# Designing a minibinder for Synergistota 8-oxo-dGTP diphosphatase

Target, 8-oxo-dGTP diphosphatase from Synergistota: MSERKKVTAAVIFKNGKVLVAQRSPESSLPNKWEFPGGKMEENETPEDCLKREIQEELNIDIKVKEYLCSSFFDYNHISIELMAYTCEWQSGKLKNNEHQALSWLNPEELRGLDMAPADWPIVEFILKS

Starting design: MVEELIQLLFFLIQQSPEAKERYGGGSIEDLRTAAERMREAGHSEERIILFLEIMIEAARALQ

Here is the predicted structure of the unmutated complex.
């Protein structure tokens, strides 16, 4: 079976800045920056996945807004479809439960980060759209 | 027009080691699937063309 694993990415805006998160040193892409999110579970919609993952990782509630695009990337042992959505912070107190670091950046600063490969198409779409 | 932009984008990605490293994680069929995903989500053809043109500009900048 060569079905791609579906993964979500939340593009969370606040005050004109976007939230990015740095993967832990122990992860498969150590120290790379990404948009927070996670793998979809069976029978889960992308919206439900985003809300669940963001609550778990960041302790906030989000409103999922617009589907932006999908980025397809082949790793050695797994192929993914990374589905990106714009999101708005609704409530909660931001808390870093999973990542090495969090950062709020102006969109123009995103190209200066060592982003995970799958996340780059999302960066480009944000910067030009 | 979408297919022509997909072919151009894939070609540009293959022309530069830097572009290939950054944007070349899939096949040309993946680019077609990406466009189809946008269509399935309700994006207009104009929005899909815009996305592809953005990626083409980005790939050219890495030449």
């Amino acid at each position: 079976m060569s079905e791609r694993k579906k993964v979500t990415a939340a593009v969370i805006f606040k005050n004109g800045k976007v939230l990015v998160a740095q993967r832990s040193p122990e992860s498969s892409l150590p120290n790379k920056w990404e948009f927070p999110g996670g793998k979809m579970e069976e029978n889960e919609t992308p919206e439900d996945c985003l809300k669940r993952e963001i609550q778990e990782e960041l302790n906030i509630d989000i409103k999922v807004k617009e589907y932006l695009c999908s980025s397809f990337f082949d790793y050695n042992h797994i192929s993914i479809e990374l589905m990106a959505y714009t999101c708005e912070w609704q409530s909660g107190k931001l808390k870093n439960n999973e990542h090495q670091a969090l950062s709020w950046l102006n969109p123009e600063e995103l190209r200066g980060l060592d982003m995970a490969p799958a996340d780059w198409p999302i960066v480009e779409f944000i910067l030009k759209s | 027009m979408v297919e022509e932009l997909i072919q151009l984008l894939f070609f540009l990605i293959q022309q530069s080691p830097e572009a290939k490293e950054r944007y070349g994680g899939g096949s040309i069929e993946d680019l077609r699937t990406a466009a189809e995903r946008m269509r399935e989500a309700g994006h207009s053809e104009e929005r899909i063309i815009l996305f592809l043109e953005i990626m083409i500009e980005a790939a050219r900048a890495l030449q």

All structures and binding outcomes here are predictions from a model, and none comes from an assay.

## The binder's loop and neighboring helices

The G26S mutant is predicted to bind about as tightly as the starting design. In the binder's loop, G26 only grazes the target's F72 and D74, while serine hydrogen bonds to the F72 backbone. The new bond brings no evident gain, so the start remains the working design.

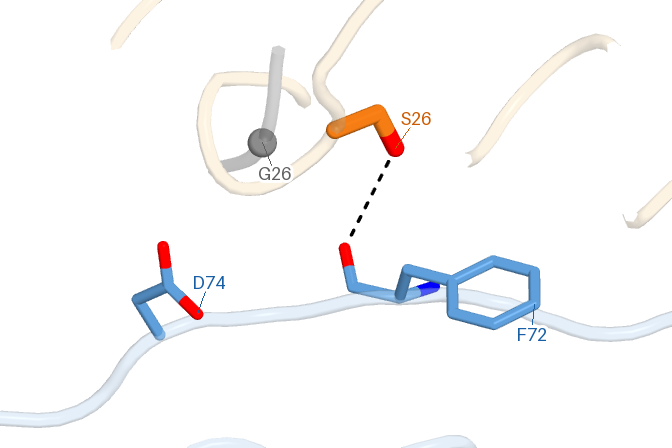
G26S beside the target's F72 and D74, with the old side chain in gray, the new one in orange and target residues in blue. Throughout, dashed lines are the polar contacts of just the one model drawn; the discussion ignores those that don't recur across predictions.

A41I, in the binder's helix 3, is expected to reduce affinity. The alanine rests against the target's Y67, and with isoleucine the model cannot place the binder reliably. A bulkier, branched side chain may not fit so close to the ring.

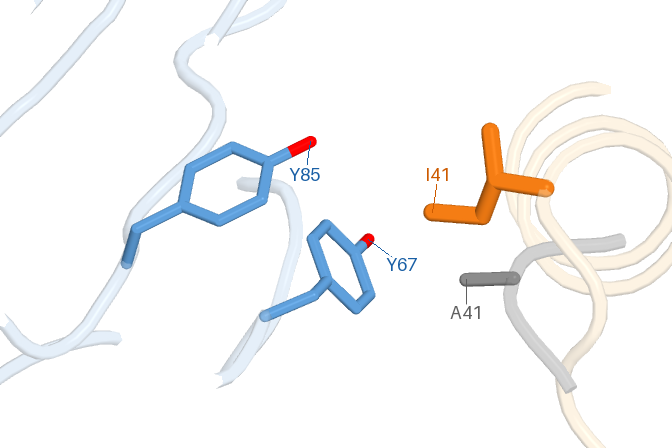
A41I with the target's Y67 and Y85.

With R22Y in helix 2 and I54E in helix 4, predicted affinity is lower. The binder's R22 lies against the target's W120, and I54 against E124, F125 and K128. The mutant has no dependable pose. A glutamate beside the target's E124 could be repelled, but either swap may be responsible.

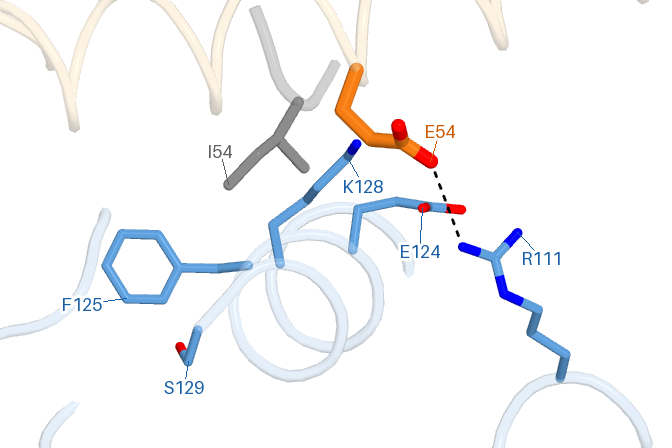
I54E with the target's E124, F125, K128 and nearby residues.

Pairing R22Y with F51V gives a mutant that is predicted to bind more weakly. In helix 4, the binder's F51 covers the target's C69 and F125, a hydrophobic patch that valine would probably leave partly bare. The placement is again uncertain, and R22Y, untested alone, may contribute.

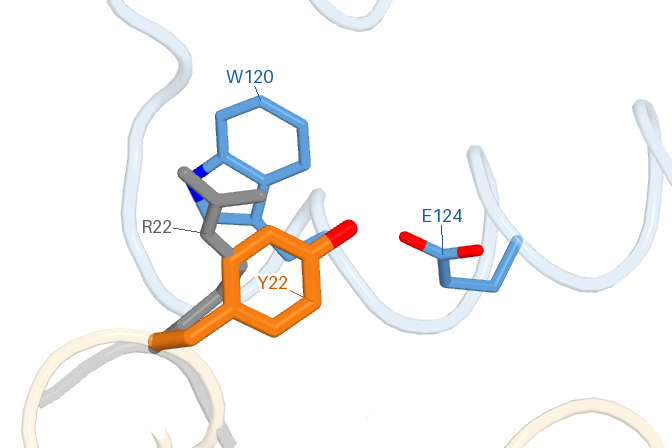
R22Y, laid onto the earlier design's pose, with the target's W120 and E124.

The loop swap G25H leaves predicted affinity essentially unchanged. Glycine makes a backbone-to-backbone hydrogen bond with the target's D74, whereas histidine leans on F73. One contact seems to stand in for the other, and the working design keeps glycine.

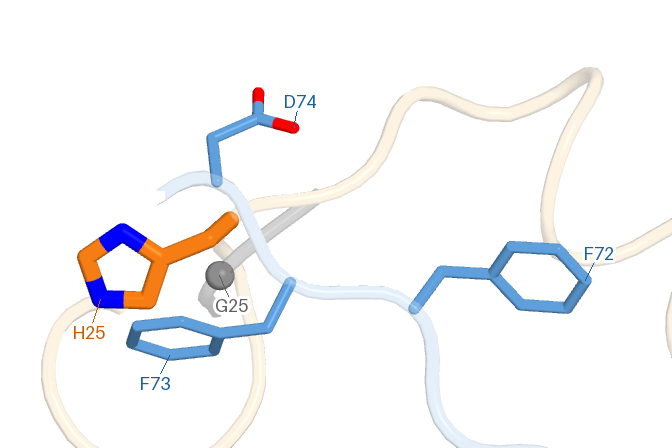
G25H with the target's F72, F73 and D74.

## Salt bridges on helices 3 and 4

The mutant carrying R47A and E57D is inferior by the score. In helix 4, the binder's R47 pairs with the target's E66 and touches F125, while E57 pairs with K128. Alanine can neither form a salt bridge nor reach far, and aspartate shortens the other acidic arm. With no trustworthy pose, this mutant cannot show which matters.

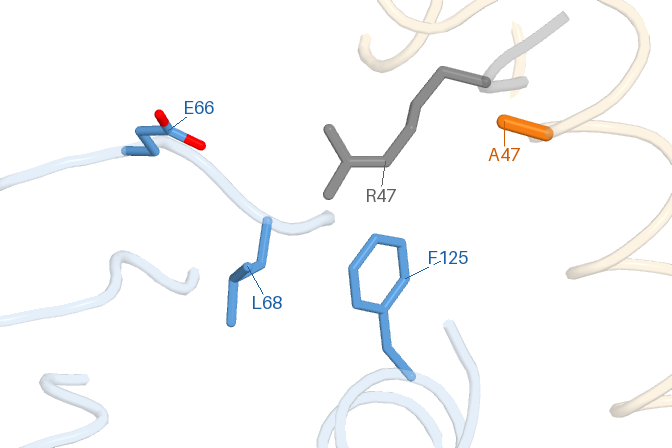
R47A with the target's E66, L68 and F125.

Together, R37V and M55A are expected to reduce affinity. The binder's R37 reaches from helix 3 to lie along the target's Y67 and form a salt bridge with E81, and M55 in helix 4 contacts P121. Both replacements are shorter and plausibly give up these contacts, though the complex is too uncertain to confirm it.

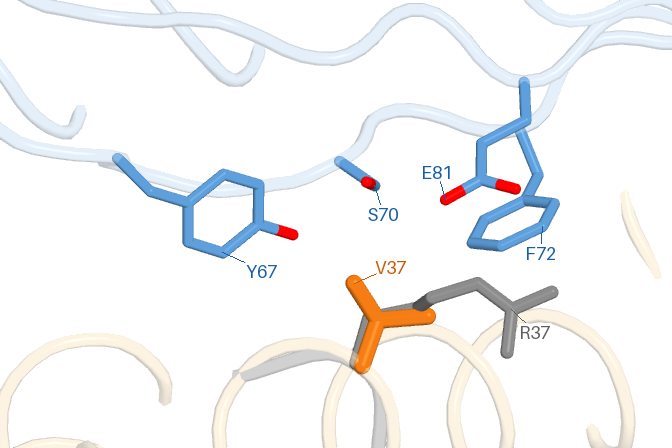
R37V, laid onto the earlier design's pose, with the target's Y67, S70, F72 and E81.

## Around the target's Y67, W120 and F125

Y23F, in the binder's helix 2, is predicted to bind more tightly. Tyrosine lies against the target's W120 and E124 and hydrogen bonds to E124. Phenylalanine loses that bond, keeps both neighbors and adds P121. Removing the hydroxyl may let the ring settle closer to the nonpolar proline. F23 enters the working design.

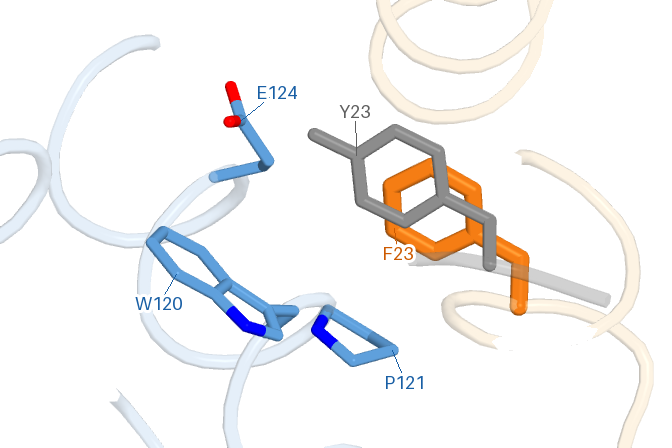
Y23F with the target's W120, P121 and E124.

For A41L with F51V, predicted affinity is much lower. These swaps add bulk facing the target's Y67 and remove it over C69 and F125, and no credible pose emerges. This echoes the earlier losses with A41I and the other F51V mutant, without apportioning the cost.

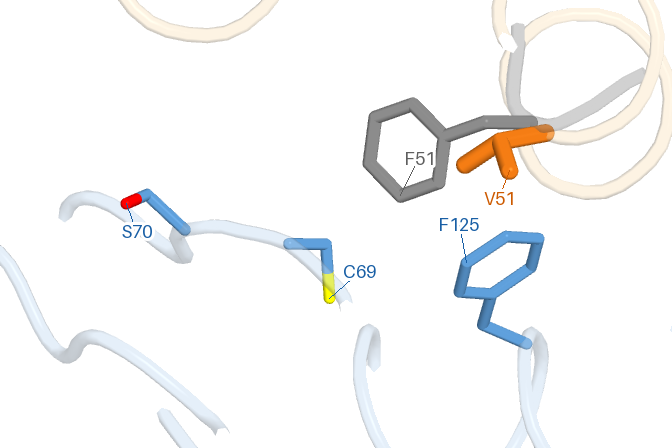
F51V, laid onto the earlier design's pose, with the target's C69, S70 and F125.

I54T and M55L, neighbors in helix 4, are expected to enhance affinity greatly. In the working design, I54 touches the target's E124, F125, K128 and S129, and threonine retains only E124 and K128. Leucine keeps the contact M55 makes with P121 but drops E124. Elsewhere, the binder's L50 moves from the target's S129 to F125, and its M38 leaves Y67.

A small, neutral polar residue may suit the space between two charged side chains, and leucine may fit the proline more snugly. The contacts alone do not explain so large a gain, and neither swap is tested separately. Both are carried forward.

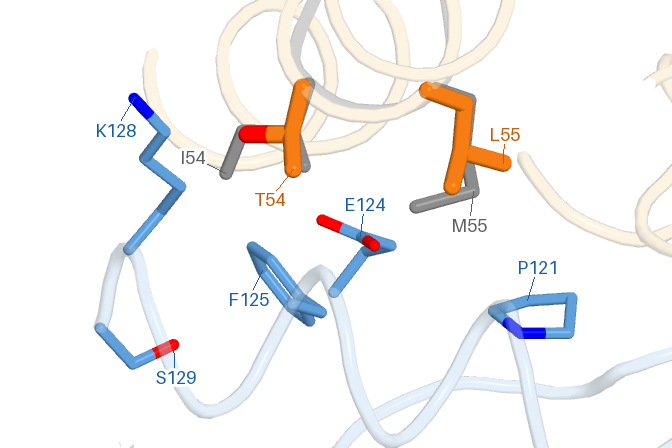
I54T and M55L with the target's P121, E124, F125, K128 and S129.

## Charged positions facing the target's R4, E81 and K128

The D30E and E57K mutant is predicted to bind far more weakly. In helix 3, E30 preserves the aspartate's salt bridge to the target's R4 and its contact with F72. K57, however, loses the bridge to K128 and finds no lasting partner. The binder shifts, pulling F23 off the target's P121 and E124 and breaking the bond from G25 to D74. Repulsion between the lysines is a plausible cause, although the longer E30 could also displace the binder.

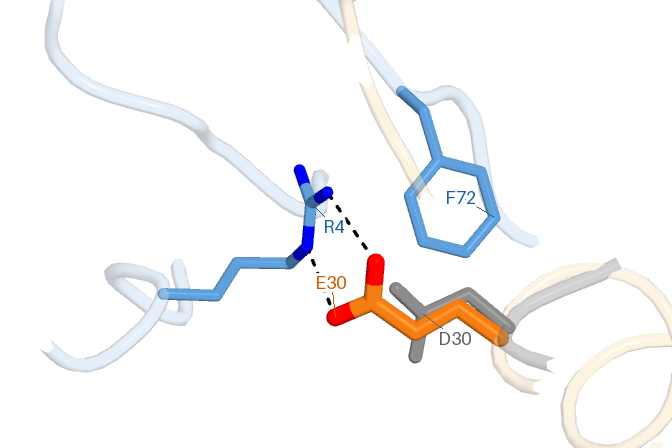
D30E with the target's R4 and F72, the old binder laid onto the new pose.

E57D alone is about level by the score, and the working design keeps E57. Aspartate only brushes the target's K128, so the full salt bridge appears dispensable. This points to R47A as the likelier cause of the earlier R47A and E57D loss, though the background has since changed.

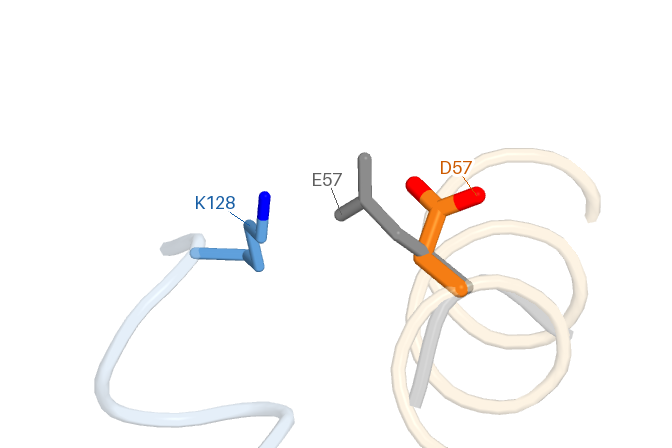
E57D with the target's K128.

Combining R37Q and F51A is expected to reduce affinity sharply. Glutamine would relieve the like-charge approach of the binder's R37 to the target's K6, but it cannot form a salt bridge with E81. Alanine removes the ring over C69 and F125. The model finds no convincing arrangement, and either loss could be the reason.

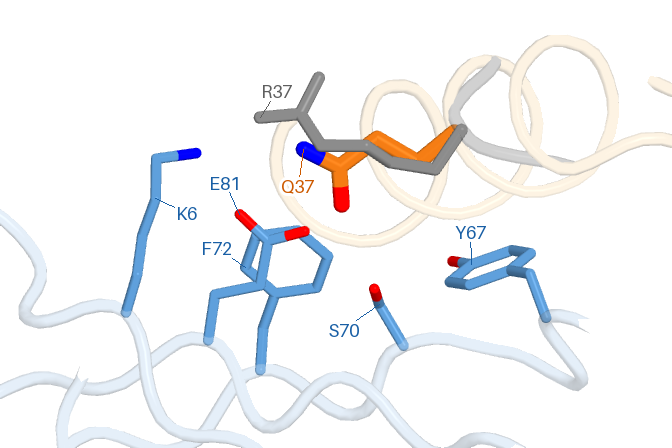
R37Q, laid onto the earlier design's pose, with the target's K6, Y67, F72 and E81 among others.

## Helix 2, the loop and the target's strands

With F23G, predicted affinity is far lower. The ring's contacts with the target's W120, P121 and E124 vanish, and glycine merely skims S71, F72 and P117. The binder's G25, T33 and R37 also lose contacts with D74, F72 and E81, respectively, and new contacts for R37, M38 and H43 do not compensate. The ring appears to anchor the wider interface, and glycine may also loosen helix 2.

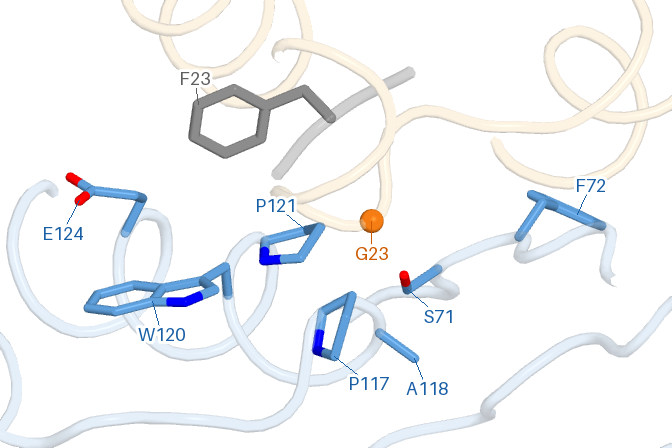
F23G with target residues including F72, P117, W120, P121 and E124.

The S27P mutant is inferior by the score. This loop serine has no persistent target contact. Proline comes just within reach of the target's D74, but the backbone bond from the binder's G25 to D74 disappears. Proline probably restricts the loop's shape and, unlike G25H, offers little in exchange.

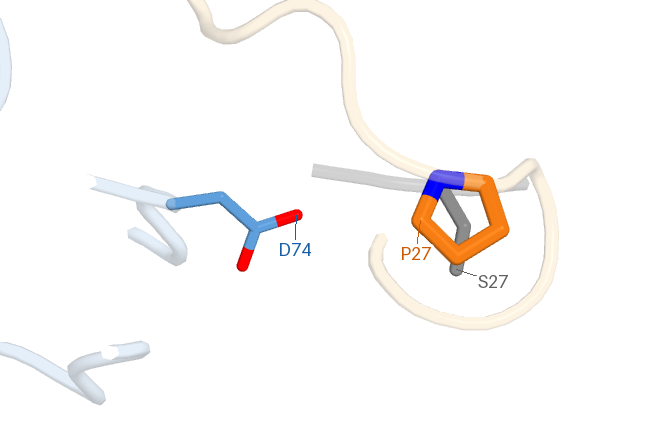
S27P with the target's D74.

A34W with H43V is predicted to bind much more weakly. In helix 3, A34 sits against the target's F72, where tryptophan is probably too large. In the following loop, the binder's H43 touches the target's E66 and hydrogen bonds to the Y67 backbone, which a valine side chain cannot do. Both explanations are tentative because the pose is unresolved.

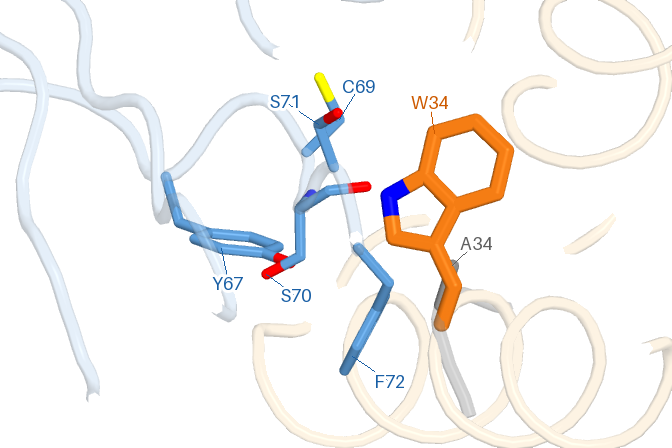
A34W, laid onto the earlier design's pose, with the target's Y67, C69, S70, S71 and F72.

R22L and L55V together are expected to reduce affinity substantially. Binder position 22 trades the target's W120 for P117, while V55 loses P121 and hardly reaches W120. The binder's F23, G25 and T33 lose contacts with E124, D74 and F72, respectively, despite gains for L31, R37 and L50. The shorter side chains may seat the binder differently, but their effects cannot be separated.

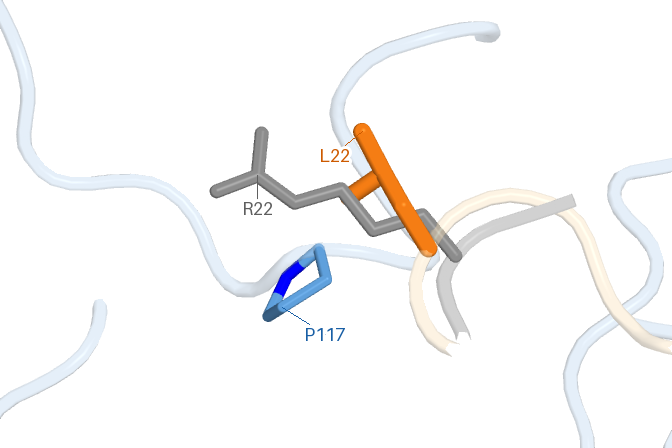
R22L with the target's P117, the old binder laid onto the new pose.

## The resulting design

The best design carries Y23F, I54T and M55L. It is predicted to bind far more tightly than the start, and its interface is modelled with confidence.

Final design: MVEELIQLLFFLIQQSPEAKERFGGGSIEDLRTAAERMREAGHSEERIILFLETLIEAARALQ

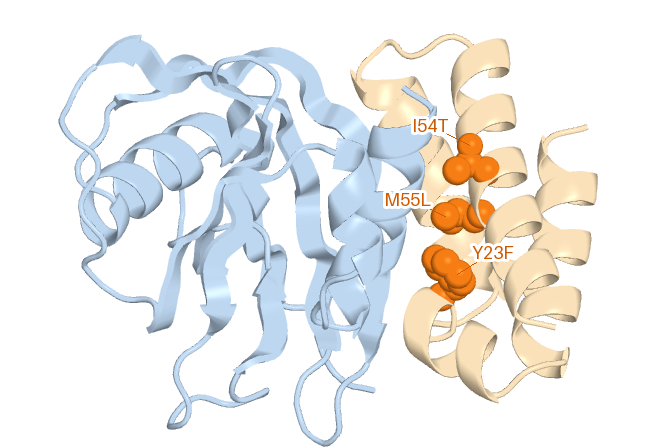
The final complex, with the target in pale blue, the binder in pale orange and side chains that differ from the start as orange spheres.

## What this target wants from a binder

The predictions favor hydrophobic coverage of the target's W120, P121 and F125. The clearest evidence is for phenylalanine at binder position 23, which outperforms both tyrosine and glycine. Threonine at 54 and leucine at 55 are favored as a pair. Keeping F51 over the target's C69 and F125, R22 on W120 and R47 against F125 also looks prudent, although that evidence comes from double mutants.

Along the target's strands, the predictions favor small side chains at binder positions 41 and probably 34, facing Y67 and F72. The best design also retains D30 and R37 for salt bridges to the target's R4 and E81, and H43 for its bond to the Y67 backbone. Binder position 57 accepts either acid near the target's K128, and the loop tolerates H25 or S26 without a predicted gain.

The predictions argue against bulk at binder position 41, proline at 27 and removal of the ring at 23. Less directly, they discourage shrinking 37, 47, 51 or 55, placing an acid at 54, or putting a positive charge at 57.